# A nanobody against the RNA-binding protein KhpA

The nanobody covers a surface of bacterial KhpA made of helices, strands and loops, where arginines lie among isoleucines and polar side chains.

Target sequence: MHIMVDYKEALANIARAIVDKPEEVRVTEKENTSAAITLELSVAPDDMGKVIGKHGRIAQAIRQIMRTASAGGKRIIVDIR

Starting nanobody: QVQLQESGGGLVQPGGSLRLSCAASGFTFDYAEMSWVRQAPGEGREWVSSIVWSDGDTYYADSVKGRFTIARDNVKNTLYLLMDSLKSDDTAVYYCARESFLTQRPDSWGQGTQVTVSS

Structure prediction before any mutation:
């Protein structure tokens, strides 16, 4: 039995810490190629601004955290809807 | 309106070097994640490299890692790709792209610049 890095749950937990409606946060794996894993993050409409931030600052910070979590692994793409 | 214009392509011998440039306008370059994508004849587009705006973290496809360097100049609003140890497999049209804040996929493209590595 192992605890492995679950990129979907990691991204979901980051988003839940930021938003007003954490119960509406959803993450799905959209693609998983040899070059990259694409995760689709969905939040409540009123929370979109919180996860994107001014000039995309929050979205870029989220992506940087995910890159650190995947250190040495595939590129992680975060598609925010 | 977003404009991206690539330059610096040309004909080079294997083992040679080139520096590609991409002049950017019509958006806040300092906050944009930028990338290079290439397309060889008869093939689909292949992601090459990306650079993040915040602290300049860089990412590379395995096929170019160690040989290519992506860089940005926020004063000149210019993206660069420094290509060393070029191989015939690097022959392609190279495109400069801006990544969407929402999807992290290209939402704007340049016209491309041809790089040809003759063997």
């Amino acid at each position: 039995m192992h605890i492995m890095v679950d990129y979907k749950e990691a991204l979901a937990n980051i988003a839940r810490a930021i938003v007003d409606k954490p119960e509406e946060v959803r993450v799905t794996e959209k693609e998983n190629t040899s070059a990259a894993i694409t995760l689709e993050l969905s939040v409540a409409p009123d929370d979109m601004g919180k996860v994107i931030g001014k000039h995309g600052r929050i979205a870029q910070a989220i992506r940087q955290i995910m890159r650190t979590a995947s250190a040495g692994g595939k590129r992680i793409i975060v598609d925010i809807r | 309106q977003v404009q991206l214009q690539e330059s610096g392509g040309g004909l080079v011998q294997p083992g040679g070097s080139l520096r590609l440039s991409c002049a950017a306008s019509g958006f806040t370059f300092d906050y944009a994640e930028m990338s290079w994508v290439r397309q060889a004849p008869g093939e689909g587009r292949e992601w090459v490299s990306s650079i993040v705006w915040s602290d300049g973290d860089t990412y590379y496809a395995d096929s170019v890692k160690g040989r290519f360097t992506i860089a940005r100049d926020n004063v000149k609003n210019t993206l660069y790709l420094l290509m060393d140890s070029l191989k015939s497999d690097d022959t392609a049209v190279y495109y400069c792209a801006r990544e969407s804040f929402l999807t992290q996929r290209p939402d704007s493209w340049g016209q491309g610049t041809q790089v040809t590595v003759s063997s």

All structures and binding outcomes here are computational estimates, and none has been measured. Residues are numbered sequentially along each chain, not by an antibody scheme. Each variant mutates the current lead, the best nanobody so far, and is compared with it.

## Variant 1: threonine 103 to tyrosine

Is this variant a downgrade from the starting design?

Prediction: Yes, a downgrade. Thr103 in CDR3 rests against target Asp79, and with tyrosine no reliable pose emerges. The ring may be too bulky here.

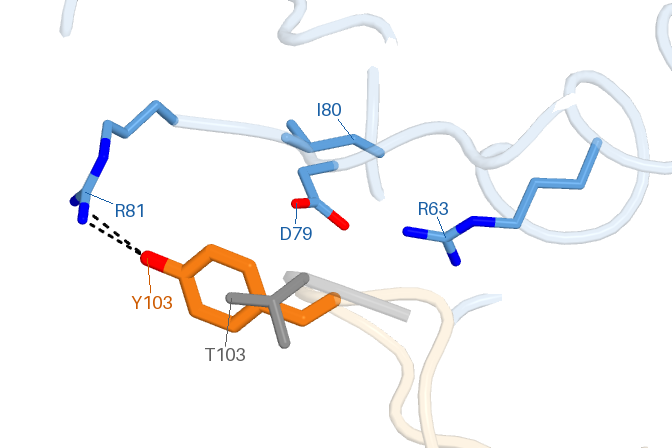
Threonine 103 (gray) to tyrosine (orange), with target Arg63, Asp79, Ile80 and Arg81 in blue. Dashes in these pictures mark polar contacts in a single prediction; only those that persist from model to model count as bonds in the text.

## Variant 2: phenylalanine 101 to valine

Does this mutation impair predicted binding?

Prediction: No, it improves binding, and the variant becomes the lead. In CDR3, phenylalanine lies against target His55 and Gly56, whereas valine meets target Ile52, keeping the backbone hydrogen bond to target Arg63. The smaller hydrophobic group may seat the loop better.

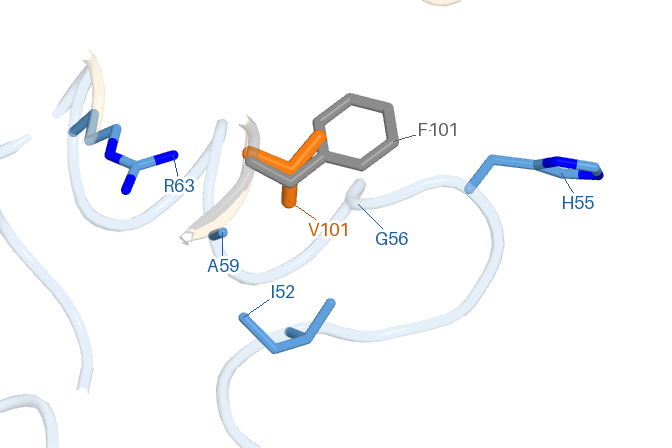
Phenylalanine 101 to valine, with target Ile52, His55, Gly56 and Arg63.

## Variant 3: glutamate 99 to arginine

True or false: this mutation strengthens modelled binding.

Prediction: False; binding gets much weaker. Glu99 in CDR3 grazes target Arg75, and the variant cannot be placed confidently. Repulsion between the two arginines is a plausible cause.

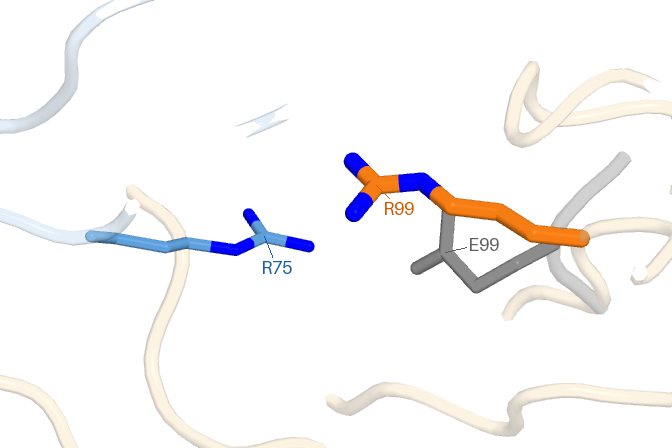
Glutamate 99 to arginine, overlaid on the lead's pose, with target Arg75.

## Variant 4: serine 54 to alanine, serine 100 to threonine, valine 101 to tyrosine

Should this variant count as a downgrade?

Prediction: Yes, a large one, with no dependable pose. Alanine cannot make Ser54's hydrogen bond to target Gln60 through its side chain, threonine adds bulk near target Arg63, and tyrosine puts a ring where valine meets target Ile52. Any could contribute.

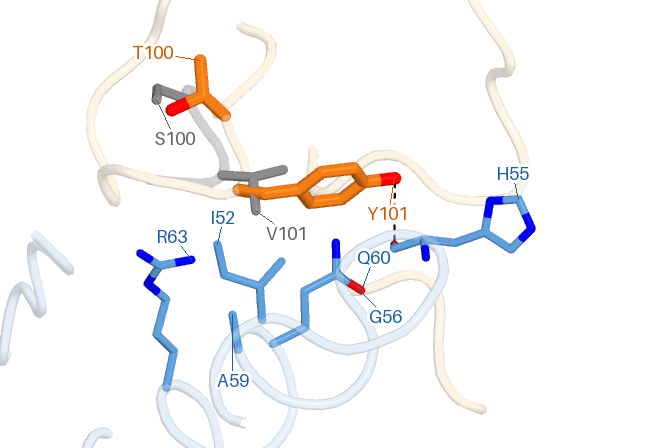
Valine 101 to tyrosine and serine 100 to threonine, with target Ile52, Gln60 and Arg63.

## Variant 5: serine 54 to glycine, glutamine 104 to proline, arginine 105 to glutamate

Are these mutations expected to impair binding?

Prediction: Yes, severely, leaving the pose uncertain. Gln104 in CDR3 hydrogen-bonds to the target's Arg63 and Val78 backbone and lies against its Ile77. Proline lacks that amide, while the other mutations threaten Ser54's bond to target Gln60 and Arg105's salt bridge with target Glu31.

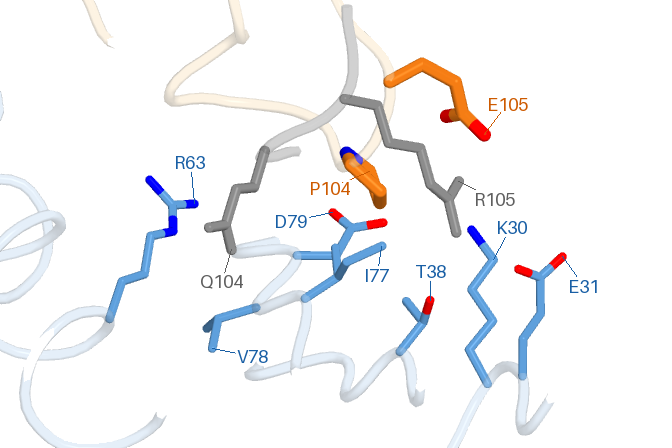
Glutamine 104 to proline and arginine 105 to glutamate, overlaid on the lead's pose, with target Glu31, Arg63 and Val78.

## Variant 6: aspartate 55 to serine, leucine 102 to tyrosine

True or false: this pair strengthens predicted binding.

Prediction: True, binding improves, and both are carried forward. Like leucine, Tyr102 touches target Ile52 and bonds through its backbone to target Arg63 and Ile80. Ser55 gives up a faint contact with target Gln64. Elsewhere, binder Tyr31 gains target Arg57, binder Trp53 leaves target Arg57 and Gln60, and binder Val101 shifts from target Ile52 to Gly56. Neither mutation can be credited alone.

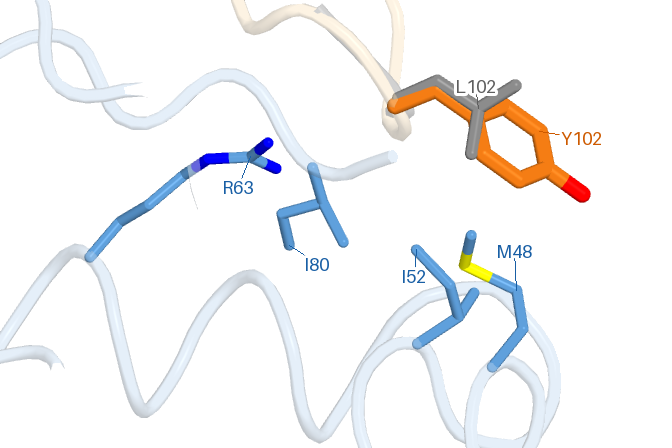
Leucine 102 to tyrosine, with target Met48, Ile52, Arg63 and Ile80.

## Variant 7: tyrosine 102 to aspartate, glutamine 104 to valine

Is this a step down from the current lead?

Prediction: Yes, a steep one, and no trustworthy pose remains. Aspartate would bring a charge against hydrophobic target Ile52, and valine cannot reproduce glutamine's side-chain hydrogen bonds.

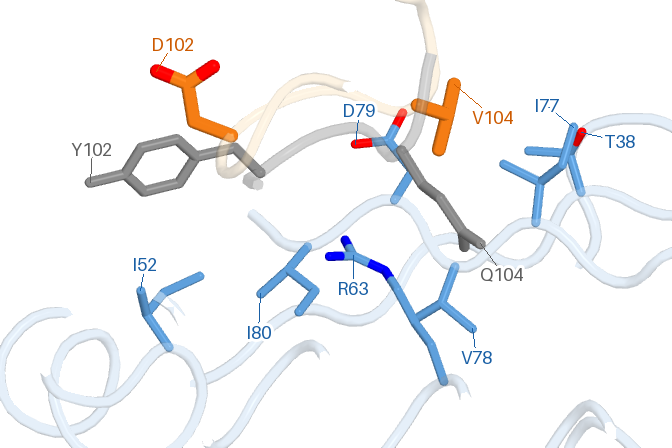
Both mutations, at 102 and 104, overlaid on the lead's pose, with target Ile52, Arg63 and Val78.

## Variant 8: glutamate 99 to aspartate, glutamine 104 to phenylalanine

Does this pair impair computed binding?

Prediction: Yes, binding is greatly impaired, with the pose unresolved. In the lead, Glu99 forms a salt bridge with target Arg75, which the shorter aspartate may not reach. Phenylalanine replaces a hydrogen-bonding amide with a nonpolar ring.

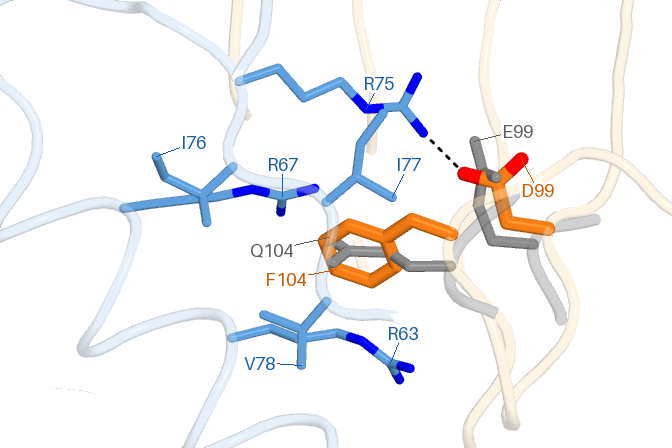
Glutamate 99 to aspartate and glutamine 104 to phenylalanine, with target Arg63, Arg75 and Val78.

## Variant 9: tyrosine 31 to asparagine, serine 100 to aspartate, glutamine 104 to glutamate

True or false: these mutations tighten modelled binding.

Prediction: False; binding is far weaker, without a credible pose. Acids near target Arg63 look attractive, but glutamate cannot donate a hydrogen bond to the target's Val78 backbone. CDR1 also loses the ring that covers target His55 and Arg57, so the cause is ambiguous.

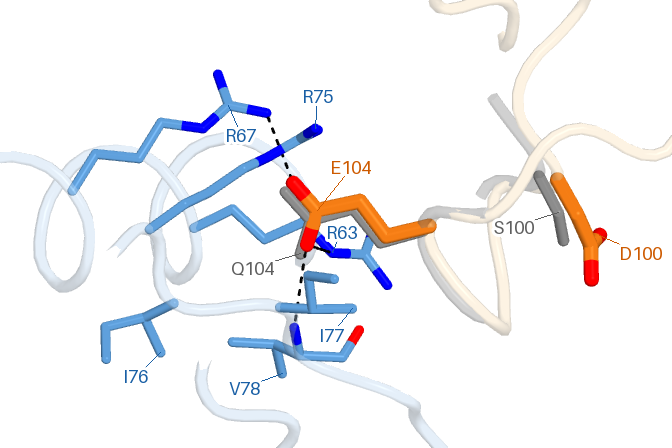
Serine 100 to aspartate and glutamine 104 to glutamate, with target Arg63, Arg67 and Val78.

## Variant 10: valine 101 to phenylalanine, glutamine 104 to threonine, arginine 105 to glutamate

Should this combination be considered a downgrade?

Prediction: Yes, a major one, and its placement is unreliable. Phenylalanine reverses an earlier gain, threonine is probably too short for glutamine's bonds, and glutamate may repel target Asp79.

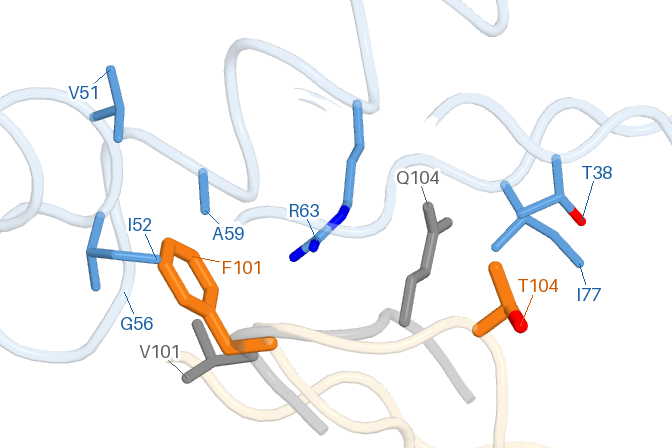
Valine 101 to phenylalanine and glutamine 104 to threonine, overlaid on the lead's pose, with target Ile52, Arg63 and Ile77.

## Variant 11: phenylalanine 29 to leucine

Does this mutation harm predicted binding?

Prediction: No; binding is left intact, and the lead stays. Neither residue at this CDR1 position steadily contacts the target. A new contact between binder Tyr102 and target Met48 brings no evident benefit.

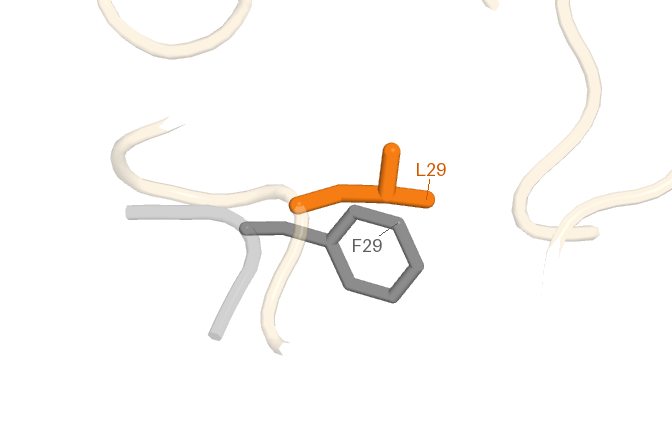
Phenylalanine 29 to leucine, with no target residue close enough to draw.

## Variant 12: tyrosine 31 to tryptophan, valine 52 to phenylalanine, threonine 103 to tryptophan

True or false: these mutations strengthen computed binding.

Prediction: False; binding weakens sharply, and no convincing pose is found. All three enlarge side chains already against the target: Tyr31 on its His55 and Arg57, Val52 on its Gln60, and Thr103 on its Asp79. Crowding seems likely.

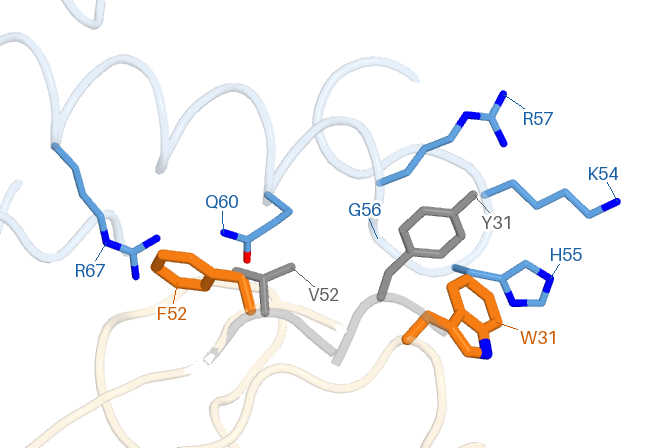
Tyrosine 31 to tryptophan and valine 52 to phenylalanine, overlaid on the lead's pose, with target His55, Arg57 and Gln60.

## Variant 13: valine 52 to isoleucine, serine 55 to threonine, aspartate 57 to alanine

Is this variant a downgrade from the current lead?

Prediction: No, an upgrade, and all three CDR2 mutations are kept. Binder Ile52 only brushes target Gln60 and Arg67, Thr55 makes no steady contact, and Ala57 trades a hydrogen bond to target Gln64 for a light touch. Binder Val101 regains target Ile52, but otherwise the contacts do not explain the gain.

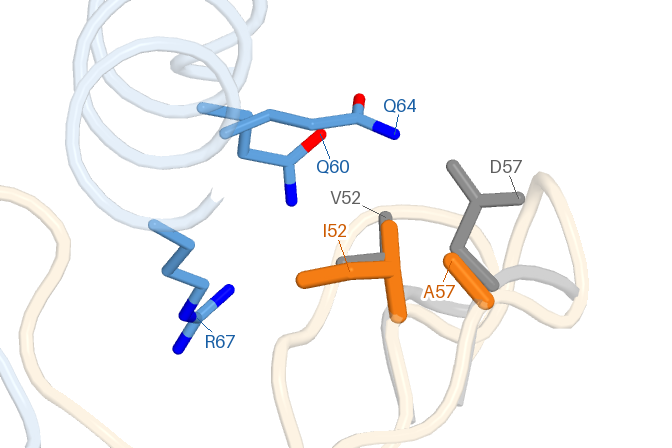
Valine 52 to isoleucine and aspartate 57 to alanine, with target Gln60, Gln64 and Arg67.

## Variant 14: tyrosine 102 to phenylalanine

Is this mutation expected to impair binding?

Prediction: No; binding is about the same, and the lead keeps tyrosine. Phenylalanine preserves the backbone bonds and the contact with target Ile52, though binder Val101 loses its own contact there. The hydroxyl appears dispensable.

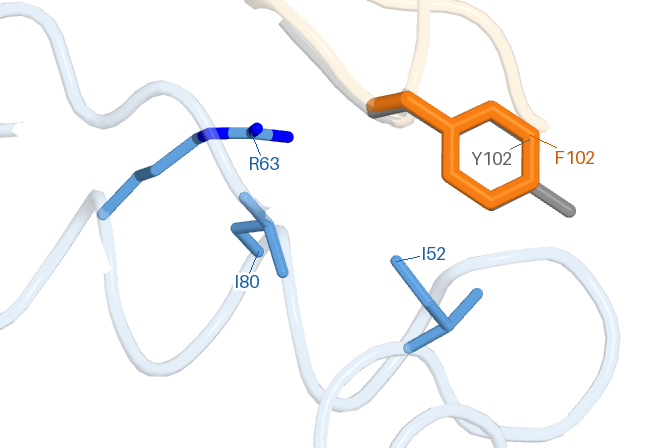
Tyrosine 102 to phenylalanine, with target Ile52, Arg63 and Ile80.

## Variant 15: serine 54 to glycine, alanine 57 to serine, tyrosine 102 to valine

True or false: this combination strengthens predicted binding.

Prediction: False; binding gets weaker. Val102 keeps the backbone bonds but no longer reaches target Ile52, a possible cause. However, Gly54 also loses a faint contact with target Gln60, and binder Arg105 switches from target Thr38 to Asp79. Ser57 still skims target Gln64.

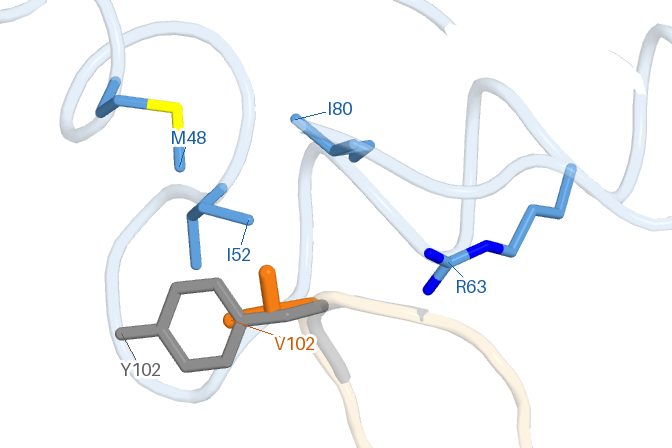
Tyrosine 102 to valine, with target Met48, Ile52, Arg63 and Ile80.

## Variant 16: isoleucine 52 to valine

Should this variant be considered a downgrade?

Prediction: No, essentially a lateral move, so the lead stands. Either side chain lightly touches target Gln60 and Arg67. This suggests that variant 13 owes its gain to binder position 55, 57 or both.

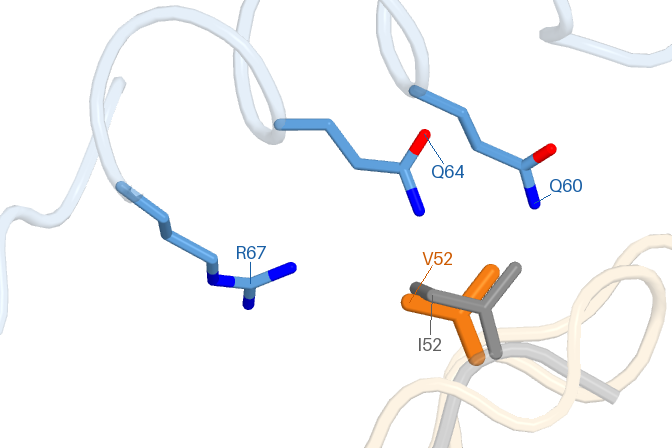
Binder isoleucine 52 to valine, with target Gln60, Gln64 and Arg67.

## Variant 17: tyrosine 102 to valine, glutamine 104 to serine, arginine 105 to leucine

Do these mutations impair modelled binding?

Prediction: Yes, greatly, and the pose is in doubt. Valine and serine probably fall short of their predecessors' contacts, while leucine cannot replace Arg105's salt bridge with target Glu31 or its hydrogen bond to target Thr38.

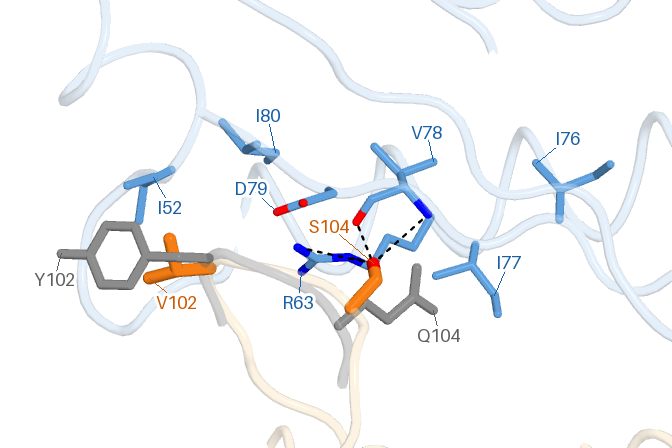
Tyrosine 102 to valine and glutamine 104 to serine, with target Ile52, Arg63 and Val78.

## The final design and what KhpA wants

The best design is variant 13: QVQLQESGGGLVQPGGSLRLSCAASGFTFDYAEMSWVRQAPGEGREWVSSIIWSTGATYYADSVKGRFTIARDNVKNTLYLLMDSLKSDDTAVYYCARESVYTQRPDSWGQGTQVTVSS

It differs from the start by Ile52, Thr55, Ala57, Val101 and Tyr102. It is predicted to bind far better, with moderate confidence in the modelled interface.

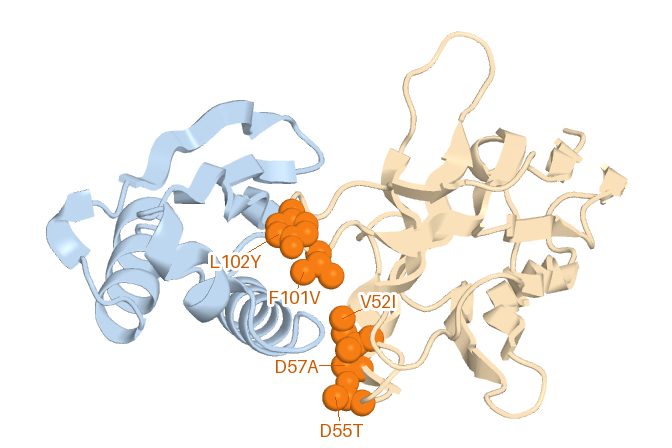
The final complex, target pale blue and binder pale orange, with side chains that differ from the start as orange spheres.

CDR3 carries most of the interface. The predictions favor compact valine at 101 and an aromatic ring at 102, both beside target Ile52, with backbone bonds to target Arg63 and, from 102, Ile80. They favor threonine over tyrosine at 103, and glutamine at 104 to link target Arg63 and Val78. Every variant replacing that glutamine fares far worse, although none changes it alone.

Around this core, binder Glu33, Glu99 and Arg105 pair with target Arg67, Arg75 and Glu31, respectively, while the rings of binder Tyr31, Trp47 and Tyr59 rest against target arginines. In CDR2, the favored designs shed the aspartates at 55 and 57. The predictions argue against a positive charge at 99, bulky rings at 101 or 103 and, less certainly, a short or acidic side chain at 102.